# An antibody Fv against the sheet of a DUF1934 protein

A lysine stands out on the sheet of this target, a DUF1934 domain-containing protein from Bacillota. The starting antibody engages it in three ways, with a salt bridge, a backbone hydrogen bond and two aromatic rings.

Target sequence: MTDVRDNIILYITGLHSTGADNDSVEMIHAGRYFSKNGRHYIKYQESLDDGVVTDNMIKISPGEVEIVRKGPVTTSMLFTIGEKNISYYDTPFGSLMMGIDTSDLCITESESEILVDISYAIEMNGSCATQSHVVIKVIDDEKD

Starting Fv: VH: QVQLVQSGAEVKKPGSSVKVSCKASGYTSTDDYMNWVRQAPGQGLEWMGRVILDYGVTDYAEKFKKRVTITADKSTSTAYMELSSLRSEDTAVYYCARSTEDRLSFRYWGQGTLVTVSS VL: EIVLTQSPDFQSVTPKEKVTITCSANSADAYIYWYQQKPDQSPKLWVHGASSAESGVPSRFSGSGSGTDFTLTINSLEAEDAATYYCHHSSFFKATFGGGTKVEIK

Predicted structure:
């Protein structure tokens, strides 16, 4: 299983770019990794405060990152360098529009680590774009 | 249109192993999951595990983790489920069922394979 | 691990009457699929999500619920609806089924 790793550690940190505040929350997850044709797949579960568990998939390929979250509504955040991606989601209350404008996307890979650094603007239903910065670090915990 | 065709019924003795095949035909996509589900006579459905056909990556239910091996041969679009150390309570119909990364529901099912374990 | 508890195990219902089947998850935000299985047949995907039915499923079938509690409803039972119904949760890692609810015509 050269392209599969069962015990990876995933660090996700979001940063606001809107002020002097350096507040960021680092989330740590255990997960599984597999790859094919130059695309990396990371799947993990996230436990939230009220016992809610979400299923997540991160797909990483050259110039593109996608984060899929399964829940009552399945959402997909697609980051493509230099592009604005617009998605519509049907909800019981109407169509939700999400726009993601990726200004910078850097992917660094080694034998034991994948580091993704994304700068983007996000908008919801035509709201003002919110600047955001996310760092994703995937570490191979199977150094035996 | 996807069809799943399973291997035929088997009669096995306790302590032996059984290997059931499931061949997918028709339109297939990459990143498909082949799930295995069993149903003992008069009982409910019980998920055993799955394989991602293109990668050979498996997930197992804890109950079966030490006795089941699920494999795939992507060149023939065939998944296999092998259950070892058979007991009489393993007598069941074994189904394969297909799901995808984007739709985790089991839309396509095989016809089922009856495995009877008797001494 | 997600555990799905279906209720009731069995219903005998007069034709044209309403059938209600519940499925409770031990974790909030579970996504539920419903399957219909007739004797000696493979299960069929019937209702997916809280409200979406598969193509070809009669309009008398509906799903509802959120969080931990989900319901499959048959508004006016027909003879062909006699079957066993299963709820199902599937994640990127694991899947599980409820214990099933057998519905018979009285």
């Amino acid at each position: 299983m050269t392209d599969v790793r069962d015990n990876i550690i995933l660090y996700i940190t979001g940063l606001h770019s809107t002020g002097a505040d350096n507040d960021s929350v680092e989330m740590i997850h255990a997960g599984r990794y597999f790859s094919k044709n130059g695309r990396h797949y990371i799947k993990y579960q996230e436990s939230l405060d009220d016992g809610v568990v979400t299923d997540n998939m991160i797909k990483i390929s050259p110039g593109e990152v996608e984060i899929v979250r399964k829940g009552p509504v399945t959402t997909s955040m697609l980051f493509t360098i230099g592009e604005k991606n617009i998605s519509y989601y049907d909800t019981p209350f109407g169509s939700l529009m999400m726009g993601i404008d990726t200004s910078d996307l850097c992917i660094t890979e080694s034998e034991s680590e994948i580091l993704v650094d994304i700068s983007y603007a996000i908008e919801m239903n035509g709201s003002c774009a919110t600047q955001s910065h996310v760092v994703i670090k995937v570490i191979d915990d199977e150094k035996d | 249109q996807v069809q799943l065709v399973q291997s035929g019924a088997e009669v096995k003795k306790p302590g032996s192993s059984v290997k059931v095949s499931c061949k997918a035909s028709g339109y297939t996509s990459t990143d498909d999951y082949m799930n295995w589900v069993r149903q003992a006579p008069g009982q409910g459905l019980e998920w055993m595990g799955r394989v991602i056909l293109d990668y050979g990556v498996t997930d197992y239910a804890e109950k079966f983790k030490k006795r089941v091996t699920i494999t795939a041969d992507k060149s023939t679009s065939t998944a296999y489920m092998e259950l070892s150390s058979l007991r009489s309570e393993d007598t069941a119909v074994y189904y394969c069922a297909r799901s995808t990364e984007d739709r985790l529901s089991f839309r396509y099912w095989g016809q089922g394979t009856l495995v009877t374990v008797s001494s | 691990e997600i555990v799905l508890t279906q209720s009731p195990d069995f219903q005998s219902v007069t034709p044209k009457e309403k059938v209600t089947i519940t499925c409770s998850a031990n974790s909030a935000d579970a996504y539920i699929y419903w399957y219909q299985q007739k004797p000696d047949q493979s299960p069929k995907l019937w209702v997916h999500g809280a409200s979406s039915a598969e193509s070809g499923v009669p309009s008398r079938f509906s799903g509802s619920g959120s969080g931990t509690d989900f319901t499959l409803t048959i508004n006016s039972l027909e003879a062909e609806d006699a079957a066993t119904y299963y709820c199902h949760h599937s994640s990127f890692f694991k899947a599980t089924f409820g214990g099933g609810t057998k519905v018979e015509i009285k």

All structures and binding changes here are computational predictions rather than experimental observations. Numbering is sequential along each chain, and each variant is compared with the template, the best design so far.

## CDR-L3 and the heavy-chain loops

The first variant combines heavy-chain L104M with light-chain A28Q and F93Y, and the predicted effect is strongly negative. In the template, light-chain F93 lies against that central target lysine, K43, and its neighbours R32, Y44 and Q45. Heavy-chain L104 rests on target K70, while light-chain A28 grazes target G51 to V53. The variant cannot be placed reliably, so the cause is unresolved.

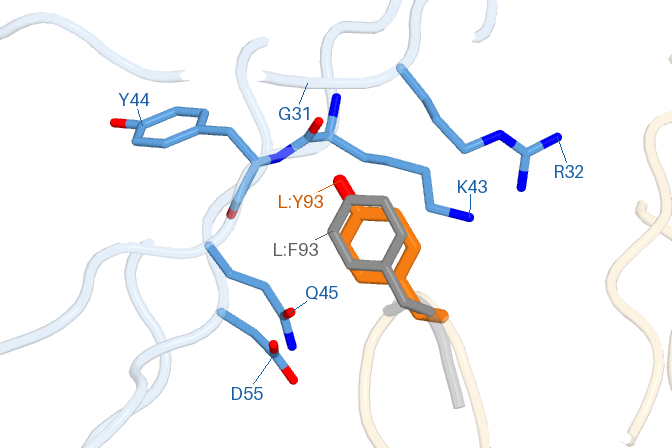
Light-chain F93Y, with the old side chain in gray, the new one in orange and target residues, including R32, K43, Y44 and Q45, in blue. Here and below, any dashes link polar atoms that lie close in one sampled model; a bond that most other predictions lack is treated as absent in the text.

Heavy-chain T30D has a neutral predicted effect and is not kept. This CDR-H1 threonine has no steady partner, and the aspartate only brushes target N37.

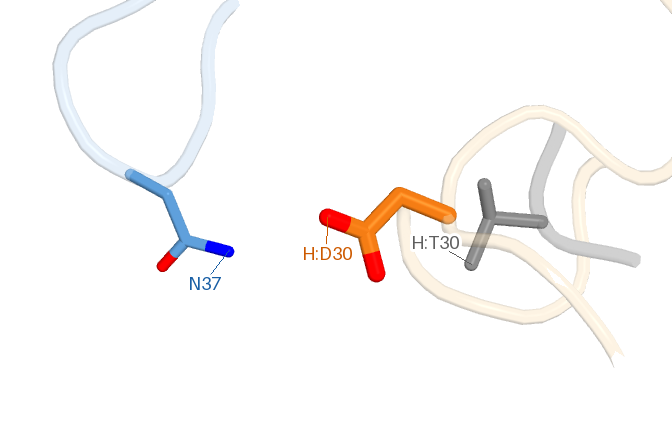
Heavy-chain T30D beside target N37.

For heavy-chain T58L with light-chain S90Y, the prediction is negative. The CDR-H2 threonine makes a backbone hydrogen bond to target R32, whereas the CDR-L3 serine has no stable contact. Bulkier residues might distort either loop, but there is no dependable bound structure to check.

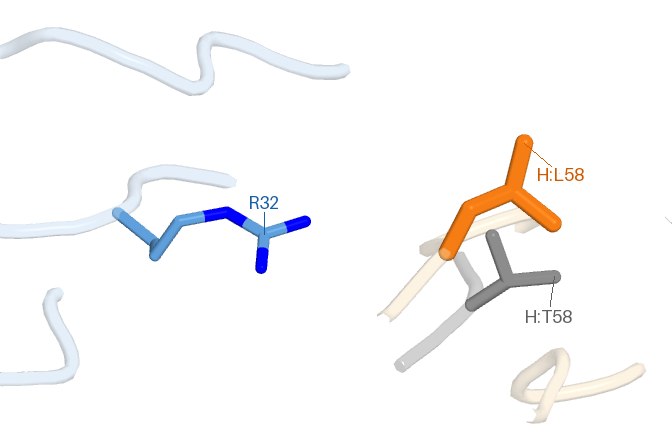
Heavy-chain T58L beside target R32.

Heavy-chain D31E gives a positive predicted effect and becomes the template. The CDR-H1 aspartate hardly reaches target Y41, but glutamate hydrogen-bonds to it and forms a salt bridge with target K59. One extra methylene apparently brings the same charge within range of both, outweighing a lost contact between heavy-chain V57 and target V4.

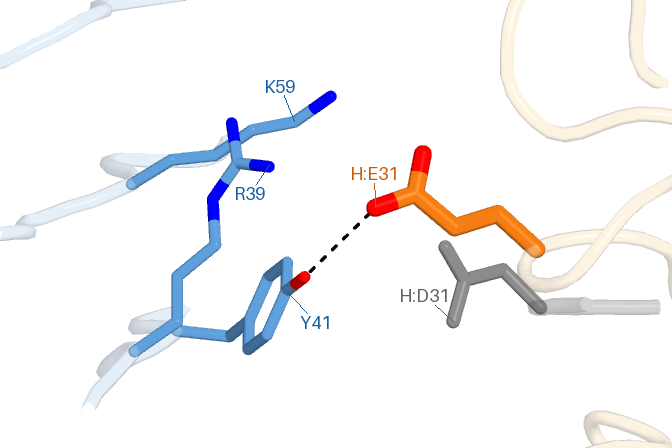
Heavy-chain D31E with target R39, Y41 and K59.

## The aromatic contacts and CDR-L1

Heavy-chain Y55F and E101I together with light-chain F92W have a negative predicted effect. Heavy-chain F55 gives up hydrogen bonds to target T2 and Y41 but packs against both. Heavy-chain I101 exchanges a salt bridge to target K59 for contact with target F34 and Y41, and heavy-chain D102 takes over the bridge. In CDR-L3, the tryptophan gains target V68 but stops packing against K43. This variant alone cannot apportion the loss.

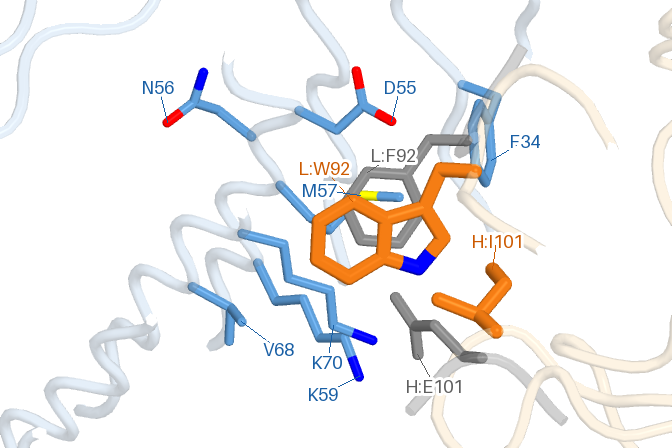
Light-chain F92W and heavy-chain E101I with target F34, M57, K59, V68 and K70.

With light-chain F92W alone, the predicted effect is strongly negative. The phenylalanine nestles among target K43, D55, N56, M57 and K70, with a backbone hydrogen bond to K43. No trustworthy complex emerges with tryptophan, whose larger ring may fit this spot poorly.

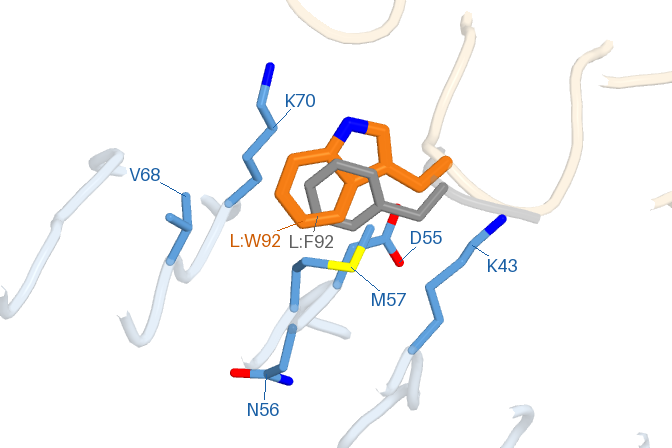
Light-chain F92W among target K43, D55, N56, M57, V68 and K70.

Combining heavy-chain D54M with light-chain S27V and A28R yields a strongly negative prediction. The CDR-H2 aspartate has a backbone hydrogen bond to target K36. In CDR-L1, the serine skims target G51 and V53, and the alanine touches V52. Arginine may be too large there, but the variant's position is too uncertain to tell.

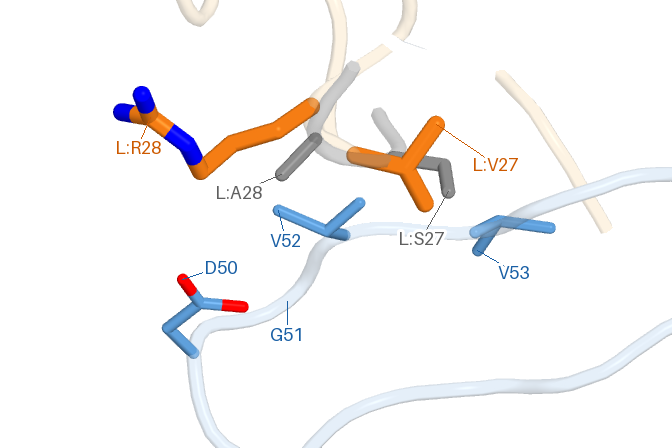
Light-chain A28R and S27V near target D50, G51, V52 and V53.

The predicted effect of light-chain S27F plus S91D is also strongly negative. Both serines make only glancing contact, the first with target G51 and V53, the second with target Q45 and D55. A new carboxylate near target D55 could be repelled, though no reliable binding geometry supports this.

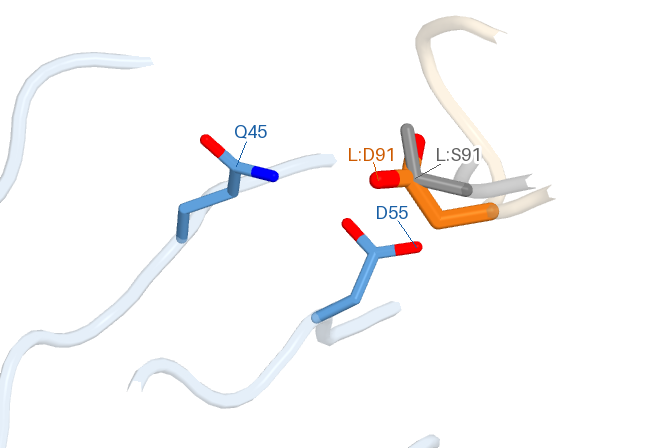
Light-chain S91D, laid onto the template's pose, near target Q45 and D55.

Heavy-chain D102E with light-chain F92L comes out strongly negative in the prediction. The CDR-H3 aspartate's backbone hydrogen bond to target K70 disappears, and glutamate finds no lasting partner. Leucine adds a backbone hydrogen bond to target D55 but no longer packs against K43 or M57. Either loss could matter.

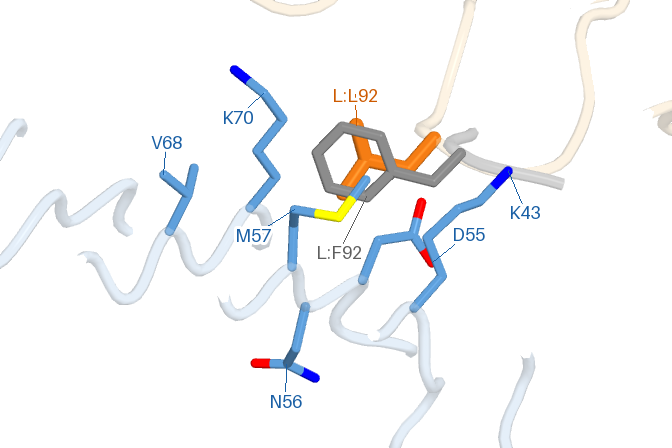
Light-chain F92L among target K43, D55, N56, M57 and K70.

## CDR-H2 and the light-chain loops

When heavy-chain D59N joins light-chain D29Y and Y31D, the predicted effect is strongly negative. Uncharged asparagine cannot keep the CDR-H2 salt bridges to target R32 and K43, plausibly a major cost. In CDR-L1, residue 29 moves from target V52 and P72 to V53, and residue 31 lets go of target K70 and G71. Light-chain F92 also loses its hydrogen bond to target K43, so the damage is widespread despite new contacts from heavy-chain Y33 and E101.

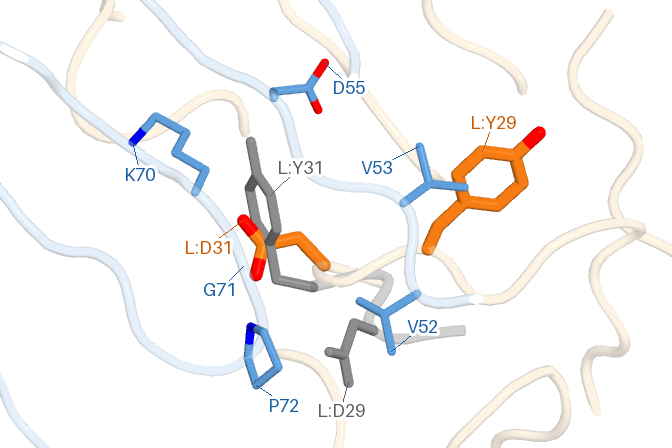
Light-chain Y31D and D29Y with target V52, V53, K70, G71 and P72.

Pairing heavy-chain Y55F with light-chain Y31E has a positive predicted effect, and both are carried forward. The phenylalanine lacks the tyrosine's hydrogen bonds but lies across target T2, F34, S35, K36 and Y41, suggesting that the ring is what this patch needs. The glutamate gives up packing on target K70 and G71 and only grazes the lysine, although its charge may suit that neighbour. Neither change is tested alone, and the contacts do not clearly explain the gain.

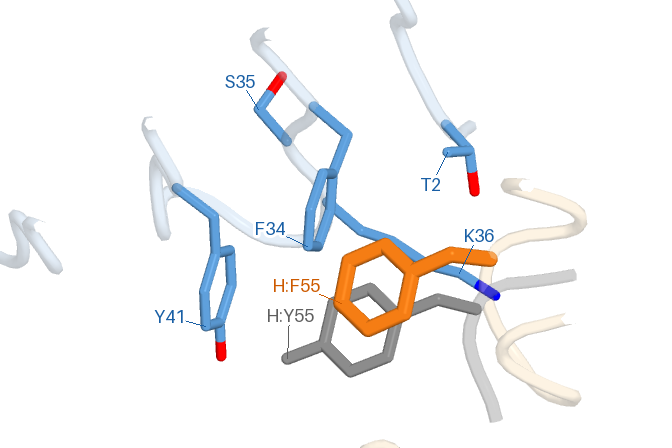
Heavy-chain Y55F with target T2, F34, S35, K36 and Y41.

For light-chain D29S and F92I, the predicted effect is strongly negative. Serine preserves the contact with target P72. Isoleucine still packs against target K43 and D55, but loses N56, M57, K70 and a backbone hydrogen bond to D55. A branched aliphatic side chain probably cannot cover the same surface as a flat ring.

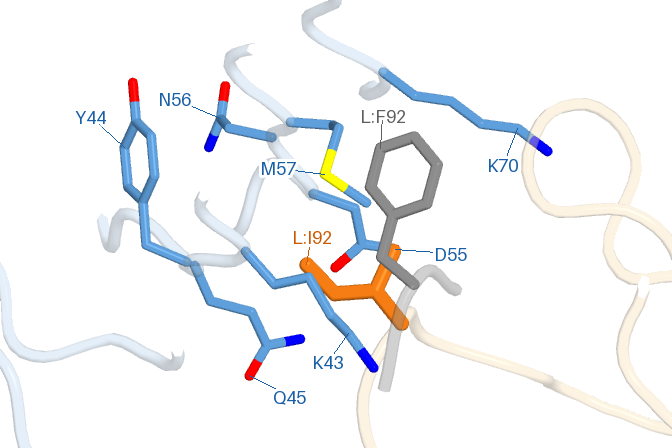
Light-chain F92I among target K43, D55, N56, M57 and K70.

## CDR-H1, CDR-H3 and the target's basic residues

On the current template, heavy-chain T30D is neutral in predicted effect and is not retained. Where threonine has no steady contact, aspartate now forms a salt bridge with target R39. Such a pair may only just repay the cost of stripping water from its charges.

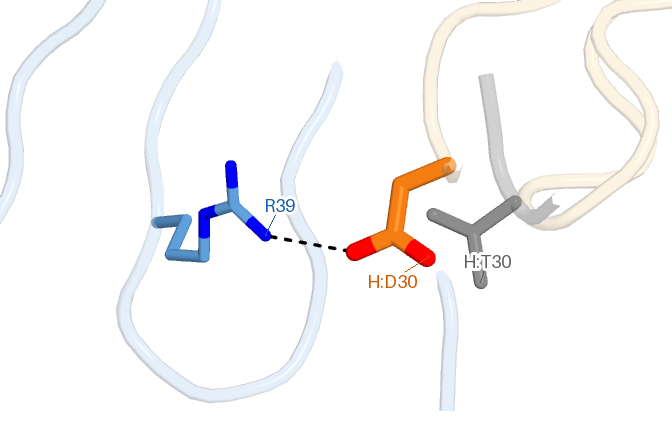
Heavy-chain T30D beside target R39.

Heavy-chain T30D and E101I with light-chain D29N give a positive predicted effect, and all three enter the template. Heavy-chain D30 pairs with target R39. The isoleucine settles against target Y41, while heavy-chain D102 inherits the salt bridge to target K59 and releases its backbone hydrogen bond to K70. Light-chain residue 29 shifts from target P72 to G71, and light-chain E31 gains a salt bridge to target K70.

Since heavy-chain T30D alone is neutral, the gain probably involves the other changes, perhaps through this reshuffling of charge pairs. Heavy-chain E101I also appears in an earlier losing variant, but that one carries light-chain F92W, which is unfavourable by itself.

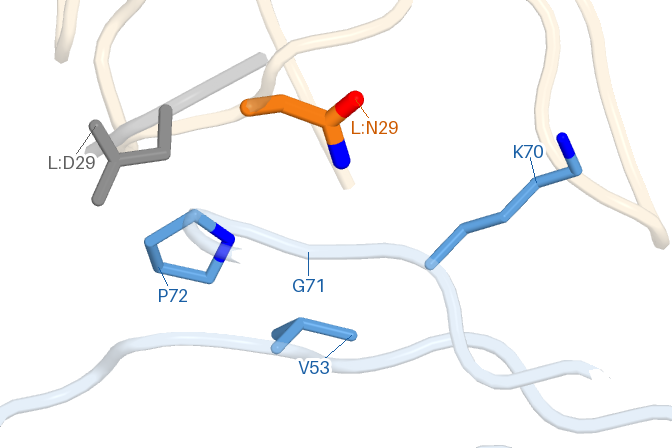
Light-chain D29N near target V53, K70, G71 and P72.

Heavy-chain R103D with light-chain I32L leaves the prediction essentially unchanged, so the template stays. Neither position holds a steady target contact before or after. Nearby, heavy-chain I101 gains target F34, light-chain A30 and E31 reach target V73 and T74, and light-chain F92 stops packing against target K43.

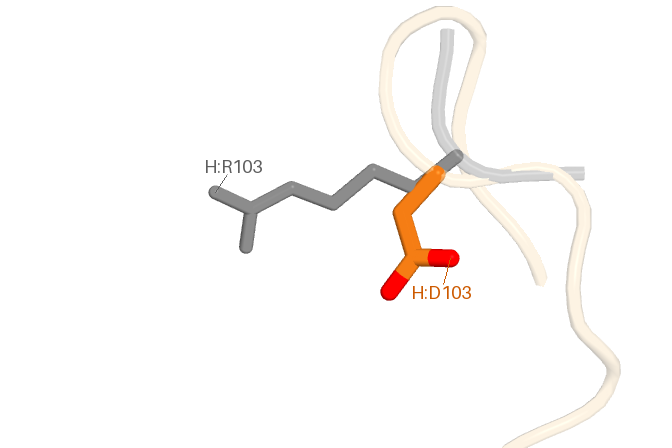
Heavy-chain R103D, with no target residue close enough to draw.

## Around target Y41 and K43

The predicted effect of heavy-chain E31P and I52L with light-chain F93Y is strongly negative. Proline touches target K36 and Y41 but cannot supply the glutamate's hydrogen bond or salt bridge. Leucine keeps the contact with target F34, while tyrosine loses target R32. Heavy-chain F55 also comes away from target T2, S35 and K36, and new heavy-chain contacts with target K36 and Y41 evidently do not compensate. Removing the glutamate is a likely contributor, given its earlier benefit.

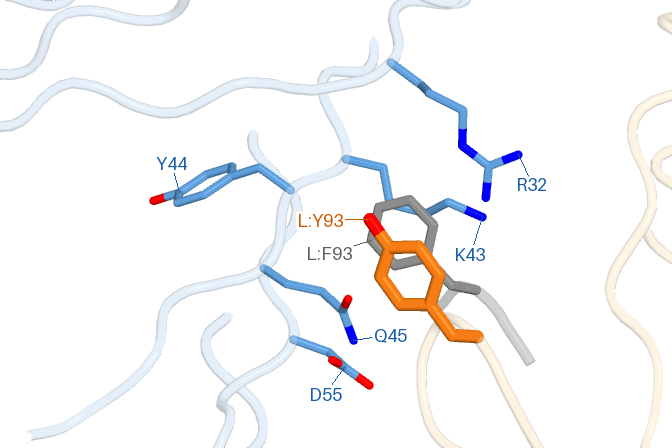
Light-chain F93Y with target R32, K43, Y44 and Q45.

Light-chain F92W, alone on this template, has a negative predicted effect. Tryptophan keeps the backbone hydrogen bond and packs against target D55, N56, M57, V68 and K70, but no longer against K43. That contact also vanishes in a neutral variant, so its loss is at best a partial explanation.

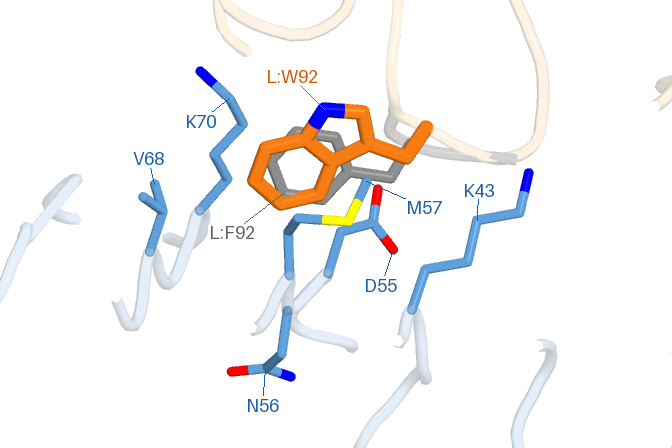
Light-chain F92W with target K43, D55, N56, M57, V68 and K70.

## The interface as a whole

The best design carries heavy-chain T30D, D31E, Y55F and E101I with light-chain D29N and Y31E. Relative to the start, the predicted effect is strongly positive, and the interface is modelled with confidence.

Final Fv: VH: QVQLVQSGAEVKKPGSSVKVSCKASGYTSDEDYMNWVRQAPGQGLEWMGRVILDFGVTDYAEKFKKRVTITADKSTSTAYMELSSLRSEDTAVYYCARSTIDRLSFRYWGQGTLVTVSS VL: EIVLTQSPDFQSVTPKEKVTITCSANSANAEIYWYQQKPDQSPKLWVHGASSAESGVPSRFSGSGSGTDFTLTINSLEAEDAATYYCHHSSFFKATFGGGTKVEIK

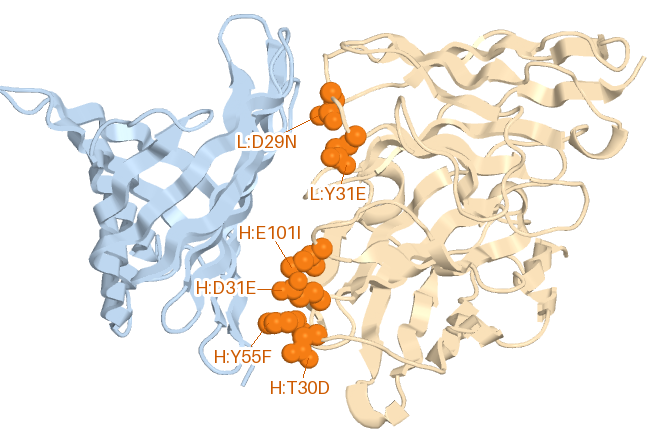
The final complex, with the target in pale blue, the binder in pale orange and side chains that differ from the start as orange spheres.

The predictions favour aromatic packing on the sheet, with acids that reach the target's basic side chains. Light-chain F92 and F93 flank target K43, and every variant replacing either fares worse, though only F92W is tested alone. On the patch around target F34 and Y41, the favoured design has nonpolar heavy-chain I52, F55, V57 and I101.

Among the acids, the clearest evidence is for glutamate at heavy-chain 31, long enough to reach target Y41 and K59. The favoured design also pairs heavy-chain D59 with target R32 and K43, heavy-chain D54 with target K36, heavy-chain D102 with target K59, and light-chain E31 with target K70. An extra salt bridge need not help, as heavy-chain T30D shows.

The predictions argue against tryptophan at light-chain 92. Less directly, from combined changes, they also discourage aliphatic residues there, tyrosine at light-chain 93, extra bulk at light-chain 27 and 28, an acid beside target D55, and removing the charge at heavy-chain 31 or 59.